# Shaping a minibinder against a TonB C-terminal domain protein

The target was a TonB C-terminal domain-containing protein from Sphingomonadales, possibly one domain of a longer chain. The site occupied by the starting binder comprised two loop-and-helix stretches, where hydrophobic side chains sat among arginines.

Target sequence: MADTRRWRGVLTAMAATPLLAGCVSGGGTGPDTASVTGTRIAAPDPGWRTLLDGAASQVRRCYRGPRVGHAGRQIITRLRVMVTPDGLIDGRPVVIAQDGITPLNRLYAERMADAAIQSVLRCAPLSVPPGFAGSGPIEFDLTFAPLASA

Starting 80-residue minibinder: MSENRRLFREFADALAAEVRSSPKPIEAEFHPDDPDVLVVRYRGGVLILKQSDPDGEPYATTADGDRRPPDEVVDLLYRL

Structure prediction before any mutation:
Amino acid sequence: MADTRRWRGVLTAMAATPLLAGCVSGGGTGPDTASVTGTRIAAPDPGWRTLLDGAASQVRRCYRGPRVGHAGRQIITRLRVMVTPDGLIDGRPVVIAQDGITPLNRLYAERMADAAIQSVLRCAPLSVPPGFAGSGPIEFDLTFAPLASA
Amino acid sequence: MSENRRLFREFADALAAEVRSSPKPIEAEFHPDDPDVLVVRYRGGVLILKQSDPDGEPYATTADGDRRPPDEVVDLLYRL
């Protein structure tokens, strides 16, 4: 039984989304999308910019927003992600910040964080430019800002 | 008190306050006999916000008894 300390802990399995047909009509417009932006503490050079933009674009395509309404979509989640040179996710992405939490949406905060984490895991392996193969650990942040359907 | 109860209380109190300060044609009152039930009335009907059990997720119901997610009440406020 999942710990109910928060509303049904985000670690409970989301209903499995079968990938049986691949493309599915009625794909998520509006409330189930997000803007994803990659950043790094150090100022990124062009090689890092390419990696960050590619990873963000890739993860955005795997993002599936939970049903949280207008208030929940105001929650912005920032993850710290570690990847191998082959693009595999090293460990579990870590939630380092969530912004936009209000009393009207705090009940959705954990669910929003889990959706962001699952999009990274679902999209692995991420595309890593060949120039990064020998440069050590690949660590960066991804920021998820759910898009209003308007 | 459980975490889910605390989150429900925070949500219900915040929603009631938001409705009271809103110029929109919507009203919210806690049930006189049950302070854990918030009744939201508007031109199109009523939504009743409550919790299924002490550790349960909050939900809303219509006058006909249909269950709805609690964010529907907030979305209603933004739509009006």

On the binder's first helix, Leu7, Phe11, Ala14 and Leu15 together covered target Pro103, Leu104 and Leu107. Binder Glu10 and Glu57 formed salt bridges with target Arg106 and Arg111, respectively, while the second helix met target Val68, Gly69, His70 and Tyr108. Every structure and binding outcome here came from computation rather than experiment.

## 1. H31D

With H31D, predicted affinity was essentially unchanged from the starting design, which was kept. The binder shifted, but neither histidine nor aspartate at this loop position made lasting contact with the target.

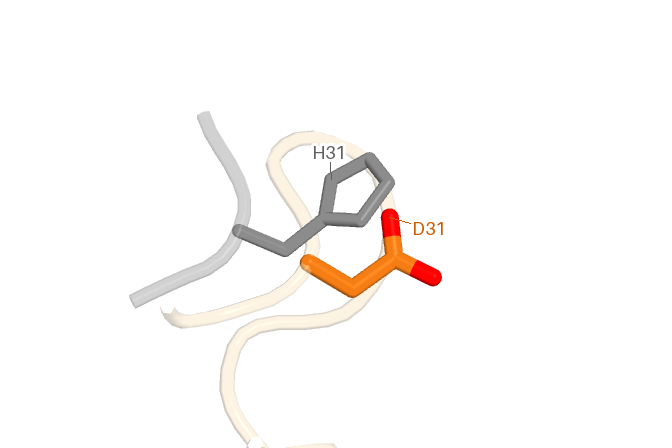
H31D is shown with the old side chain gray and the new one orange; target residues, blue in close-ups, are too distant to appear. Each close-up shows one of several predicted models, with close polar atoms joined by dashes; the text follows the consensus of the predictions, so the two can differ.

## 2. L7F and Y78T

The mutant carrying L7F and Y78T scored far below the starting design. Binder Leu7 had rested against target Arg106 and Leu107, and Tyr78, on the second helix, against target His70. No reliable arrangement emerged, so crowding by phenylalanine and loss of the tyrosine ring both remained possible causes.

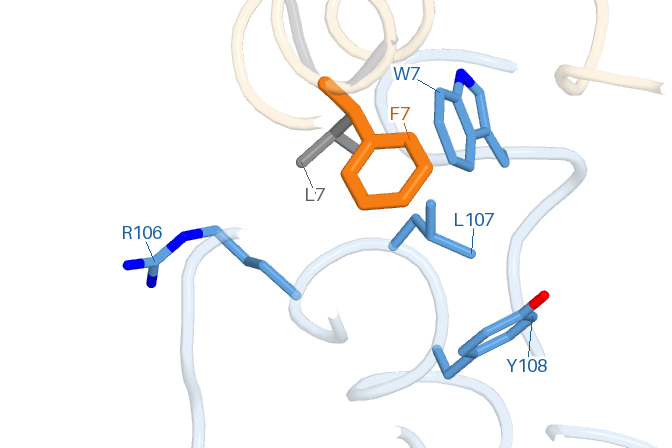
L7F is shown with target Trp7, Arg106, Leu107 and Tyr108.

## 3. L7I and D71F

Together, L7I and D71F were predicted to improve binding, and this mutant became the best design so far. In the shifted complex, binder Ile7 kept leucine's partners. On the second helix, Phe71 gave up aspartate's side-chain hydrogen bonds to target Gly69 and Tyr108 but retained its backbone bond to Tyr108. Its ring lay against target Val68, Gly69, Tyr108 and now Arg67, so broader packing may have outweighed the lost bonds.

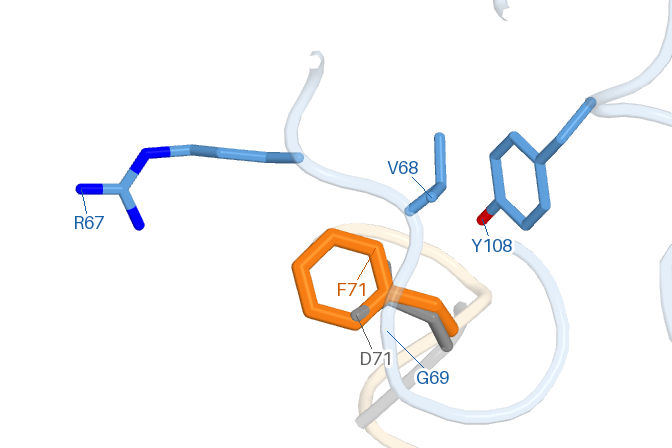
D71F is shown with target Arg67, Val68, Gly69 and Tyr108.

## 4. A14L and F71V

Combining A14L with F71V was expected to reduce affinity sharply, and the complex could not be modelled with confidence. Binder Ala14 had fitted against target Pro103 and Leu104, perhaps leaving no room for leucine. Valine at binder position 71 may also have been too short to replace the ring.

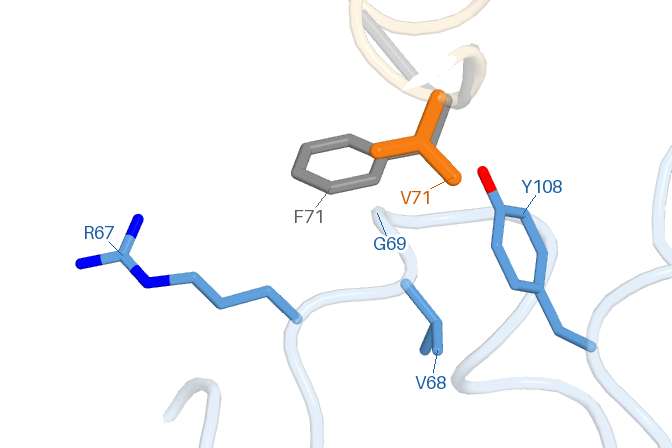
F71V appears beside target Arg67, Val68, Gly69 and Tyr108.

## 5. V39R and S52A

The mutant with V39R and S52A outperformed the best design so far in silico, and both replacements were carried forward. Neither binder position, in the second strand and a loop respectively, touched the target consistently before or after. The contacts did not explain the gain.

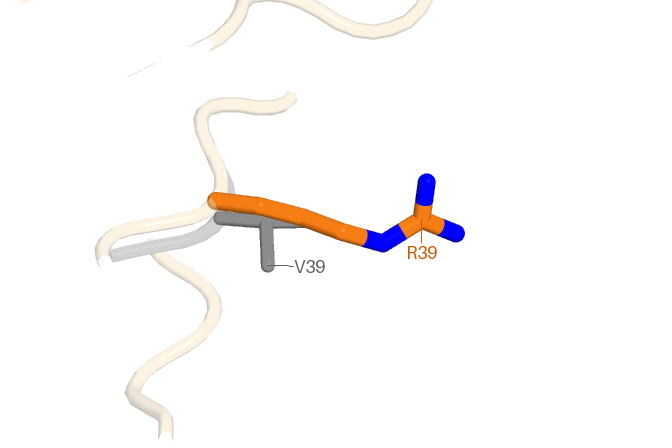
V39R is shown, with no target residue near enough to draw.

## 6. L15P and D75Q

Predicted affinity was much lower with L15P and D75Q, and the binder's placement became uncertain. Binder Leu15 had only grazed target Leu104, but proline could have disrupted the first helix. On the second helix, glutamine may have failed to reproduce Asp75's hydrogen bond to the backbone of target His70.

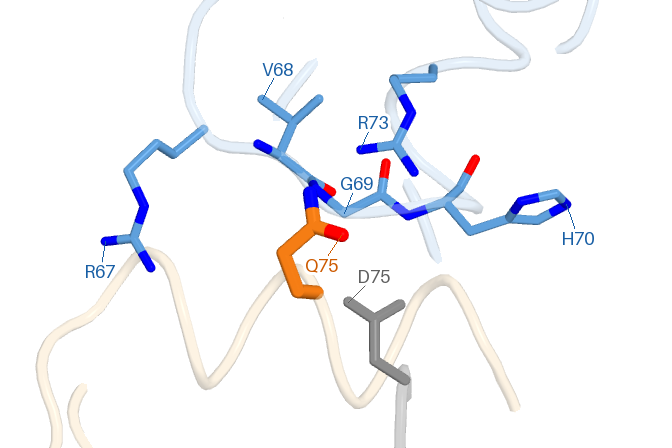
D75Q is shown with target Arg67, Val68, Gly69, His70 and Arg73.

## 7. F11Y and L15K

F11Y and L15K were jointly predicted to impair binding severely, leaving no dependable model of the complex. Binder Phe11 had covered target Leu104 and Leu107, with binder Leu15 at the edge. A hydroxyl and a charge probably suited this greasy patch poorly, though their effects could not be separated.

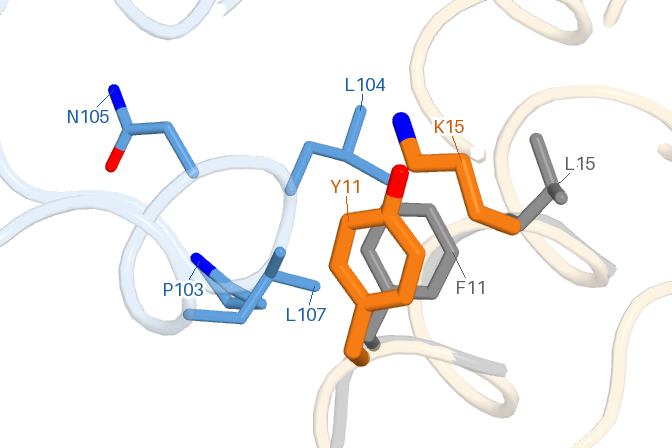
F11Y and L15K appear with target Pro103, Leu104, Asn105 and Leu107.

## 8. L47Y

L47Y scored level with the best design so far and was not retained. Although the binder moved, this third-strand position engaged the target with neither side chain.

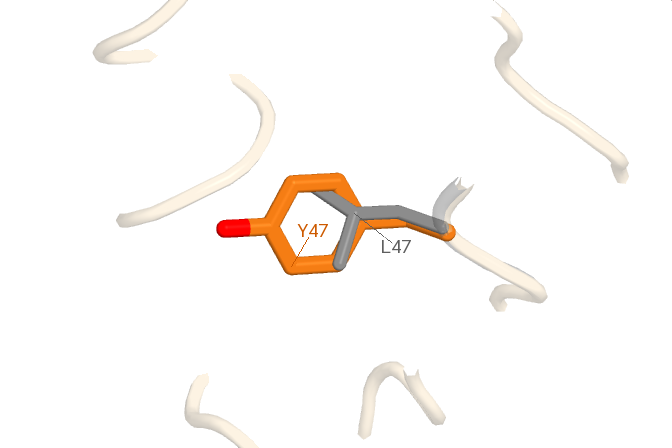
L47Y is shown, with no target residue within drawing range.

## 9. E10S and D75G

With E10S and D75G, the binder underperformed heavily in silico. Its Glu10 had packed against target Pro103 and Arg106 and paired with the arginine's charge, whereas serine merely brushed Pro103. Binder Gly75 lost the hydrogen bond to target His70 and may have loosened its helix. Either replacement could have driven the drop.

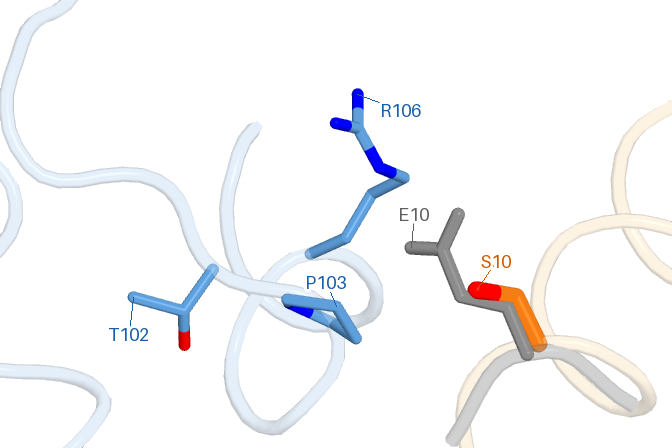
E10S is shown with target Thr102, Pro103 and Arg106.

## 10. F11V and A14I

F11V plus A14I scored far below the best design so far, with no trustworthy binding geometry. The original binder residues had shared target Leu104. Both newcomers were hydrophobic, which suggested that shape mattered too, or that their beta-branched side chains weakened the first helix.

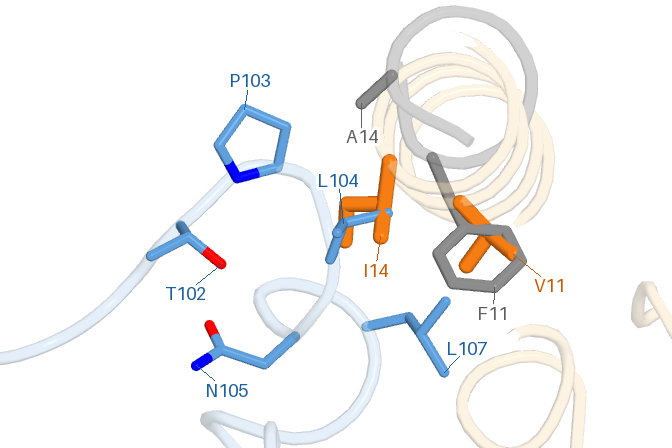
F11V and A14I appear with target Pro103, Leu104 and Leu107.

## 11. F71D

The reversion F71D was expected to reduce affinity greatly. Without the ring against target Arg67, Val68, Gly69 and Tyr108, the binder could not be placed reliably. This isolated the value of binder Phe71 in the current background, even though aspartate had made hydrogen bonds in the starting design.

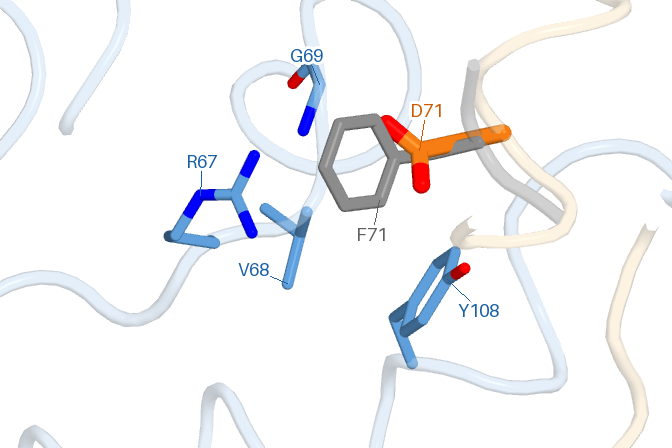
F71D is shown with target Arg67, Val68, Gly69 and Tyr108.

## 12. A12L

With A12L, predicted affinity was higher, making this mutant the best design so far. Neither residue at this first-helix position held a target contact, but the binder repositioned. Its Glu29 gained a salt bridge to target Arg6, and its His31 and Pro32 settled against target Trp7, while its Glu10 lost packing against target Arg106. Leucine presumably acted indirectly, perhaps through the binder's internal packing.

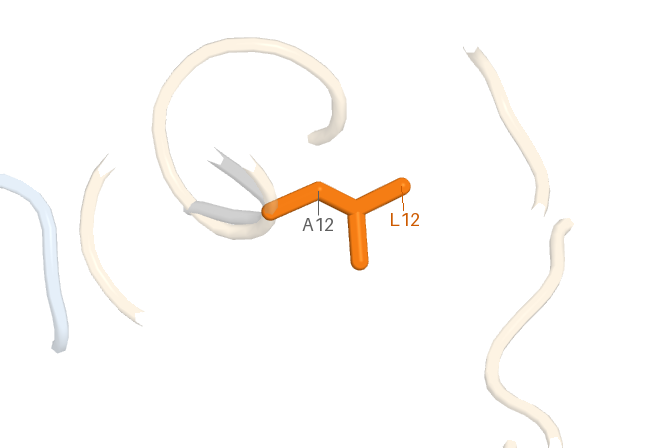
A12L is shown, with no target residue close enough to include.

## 13. R68E and F71Y

R68E together with F71Y was predicted to impair binding greatly, and no convincing complex emerged. Binder Arg68, in the fifth strand, had lacked a stable target partner. The added hydroxyl at binder position 71 may have fitted poorly against the target loop, but the charge reversal could also have contributed.

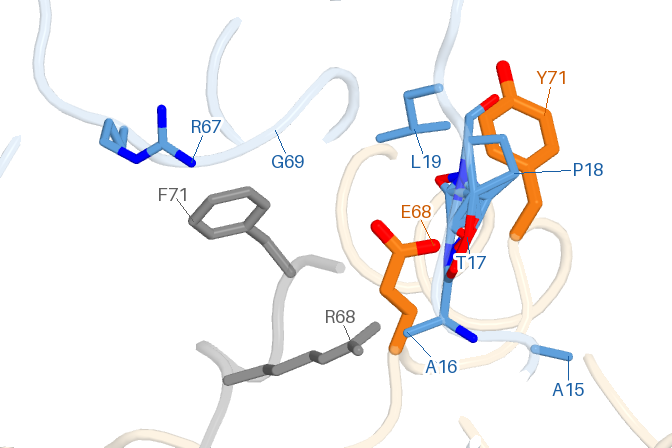
F71Y and R68E appear with target Ala15 through Leu19, Arg67 and Gly69.

## 14. I48V

I48V left predicted affinity about the same and was not adopted. On the binder's third strand, Ile48 had leaned on target Trp7. After a shift, the smaller valine lightly touched target Trp7, Val10 and Leu11, possibly an even trade.

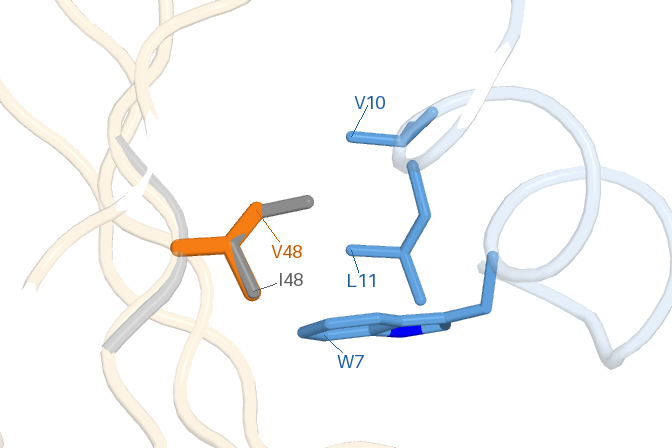
I48V is shown with target Trp7, Val10 and Leu11.

## 15. I48M and A63Q

The I48M and A63Q mutant roughly matched the best design so far in silico and was set aside. Binder Met48 lost contact with target Trp7, and loop position 63 remained unengaged. The binder moved, and its Glu29, His31 and Pro32 also released target Arg6 and Trp7, suggesting that those contacts were dispensable.

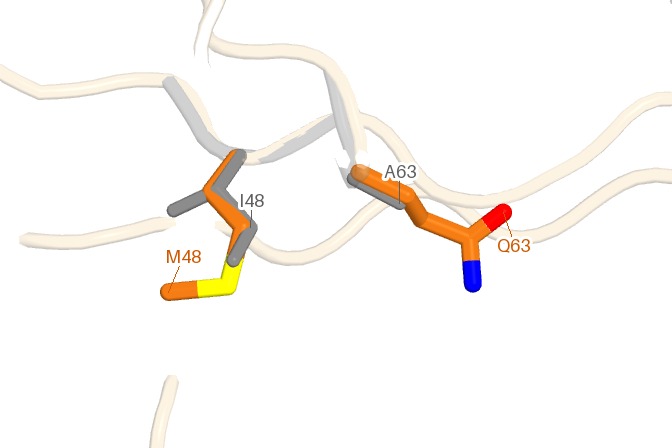
I48M and A63Q are shown, with no target residue near enough to draw.

## 16. A63Y and P69L

A63Y with P69L underperformed by a wide margin in silico, leaving the binding geometry unresolved. In the binder's loops, Ala63 had made no persistent contact and Pro69 had only skimmed target Tyr108. Such sparse contacts explained little, though added bulk or lost proline rigidity may have mattered.

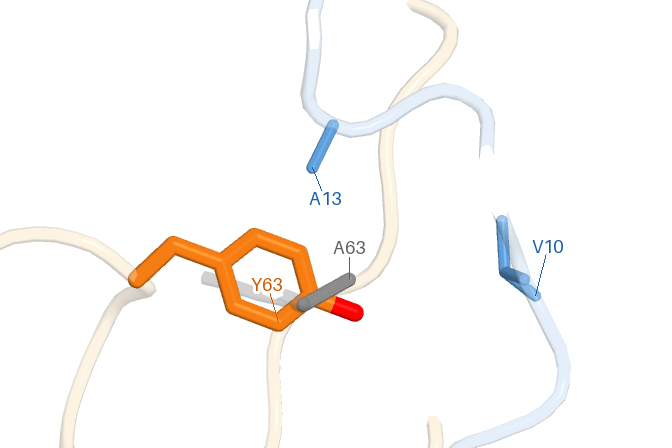
A63Y is shown with target Val10 and Ala13.

## 17. V46Y

V46Y was expected to leave affinity much the same and was not kept. As the binder shifted, this third-strand tyrosine packed against target Val10, which valine had scarcely reached. The fuller contact brought no clear predicted benefit.

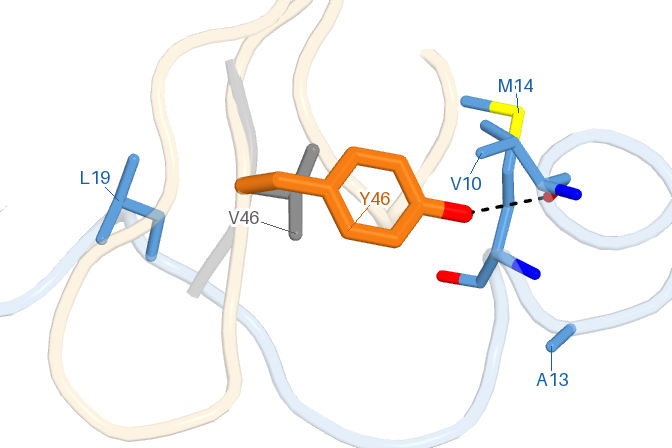
V46Y appears with target Val10, Ala13, Met14 and Leu19.

## The best design and what the predictions favored

Mutant 12 was best overall, carrying L7I, A12L, V39R, S52A and D71F. It scored far above the start, with a confidently modelled interface.

Final sequence: MSENRRIFREFLDALAAEVRSSPKPIEAEFHPDDPDVLRVRYRGGVLILKQADPDGEPYATTADGDRRPPFEVVDLLYRL

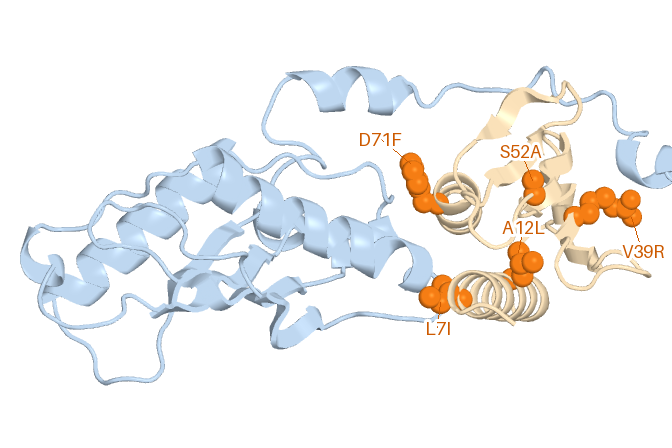
The final complex is shown with the target pale blue, the binder pale orange and side chains differing from the start as orange spheres.

The predictions favored a hydrophobic first-helix face over target Pro103, Leu104 and Leu107, built from binder Ile7, aromatic Phe11 and small Ala14. Single replacements supported binder Phe71, against the target's Arg67 to Gly69 loop and Tyr108, and binder Leu12, away from the interface.

Acidic residues complemented this packing. Binder Glu10, Glu57 and Glu72 paired with target Arg106, Arg111 and Arg67, respectively, and binder Asp75 bonded to the backbone of target His70. The region around target Arg6 and Trp7, which binder Arg39 also reached in the final model, appeared more forgiving.

The predictions disfavored giving up binder Phe71. On the weaker evidence of paired replacements, they also argued against bulk at binder position 14, polar groups or proline on the hydrophobic helix face, and removing the acids at positions 10 and 75.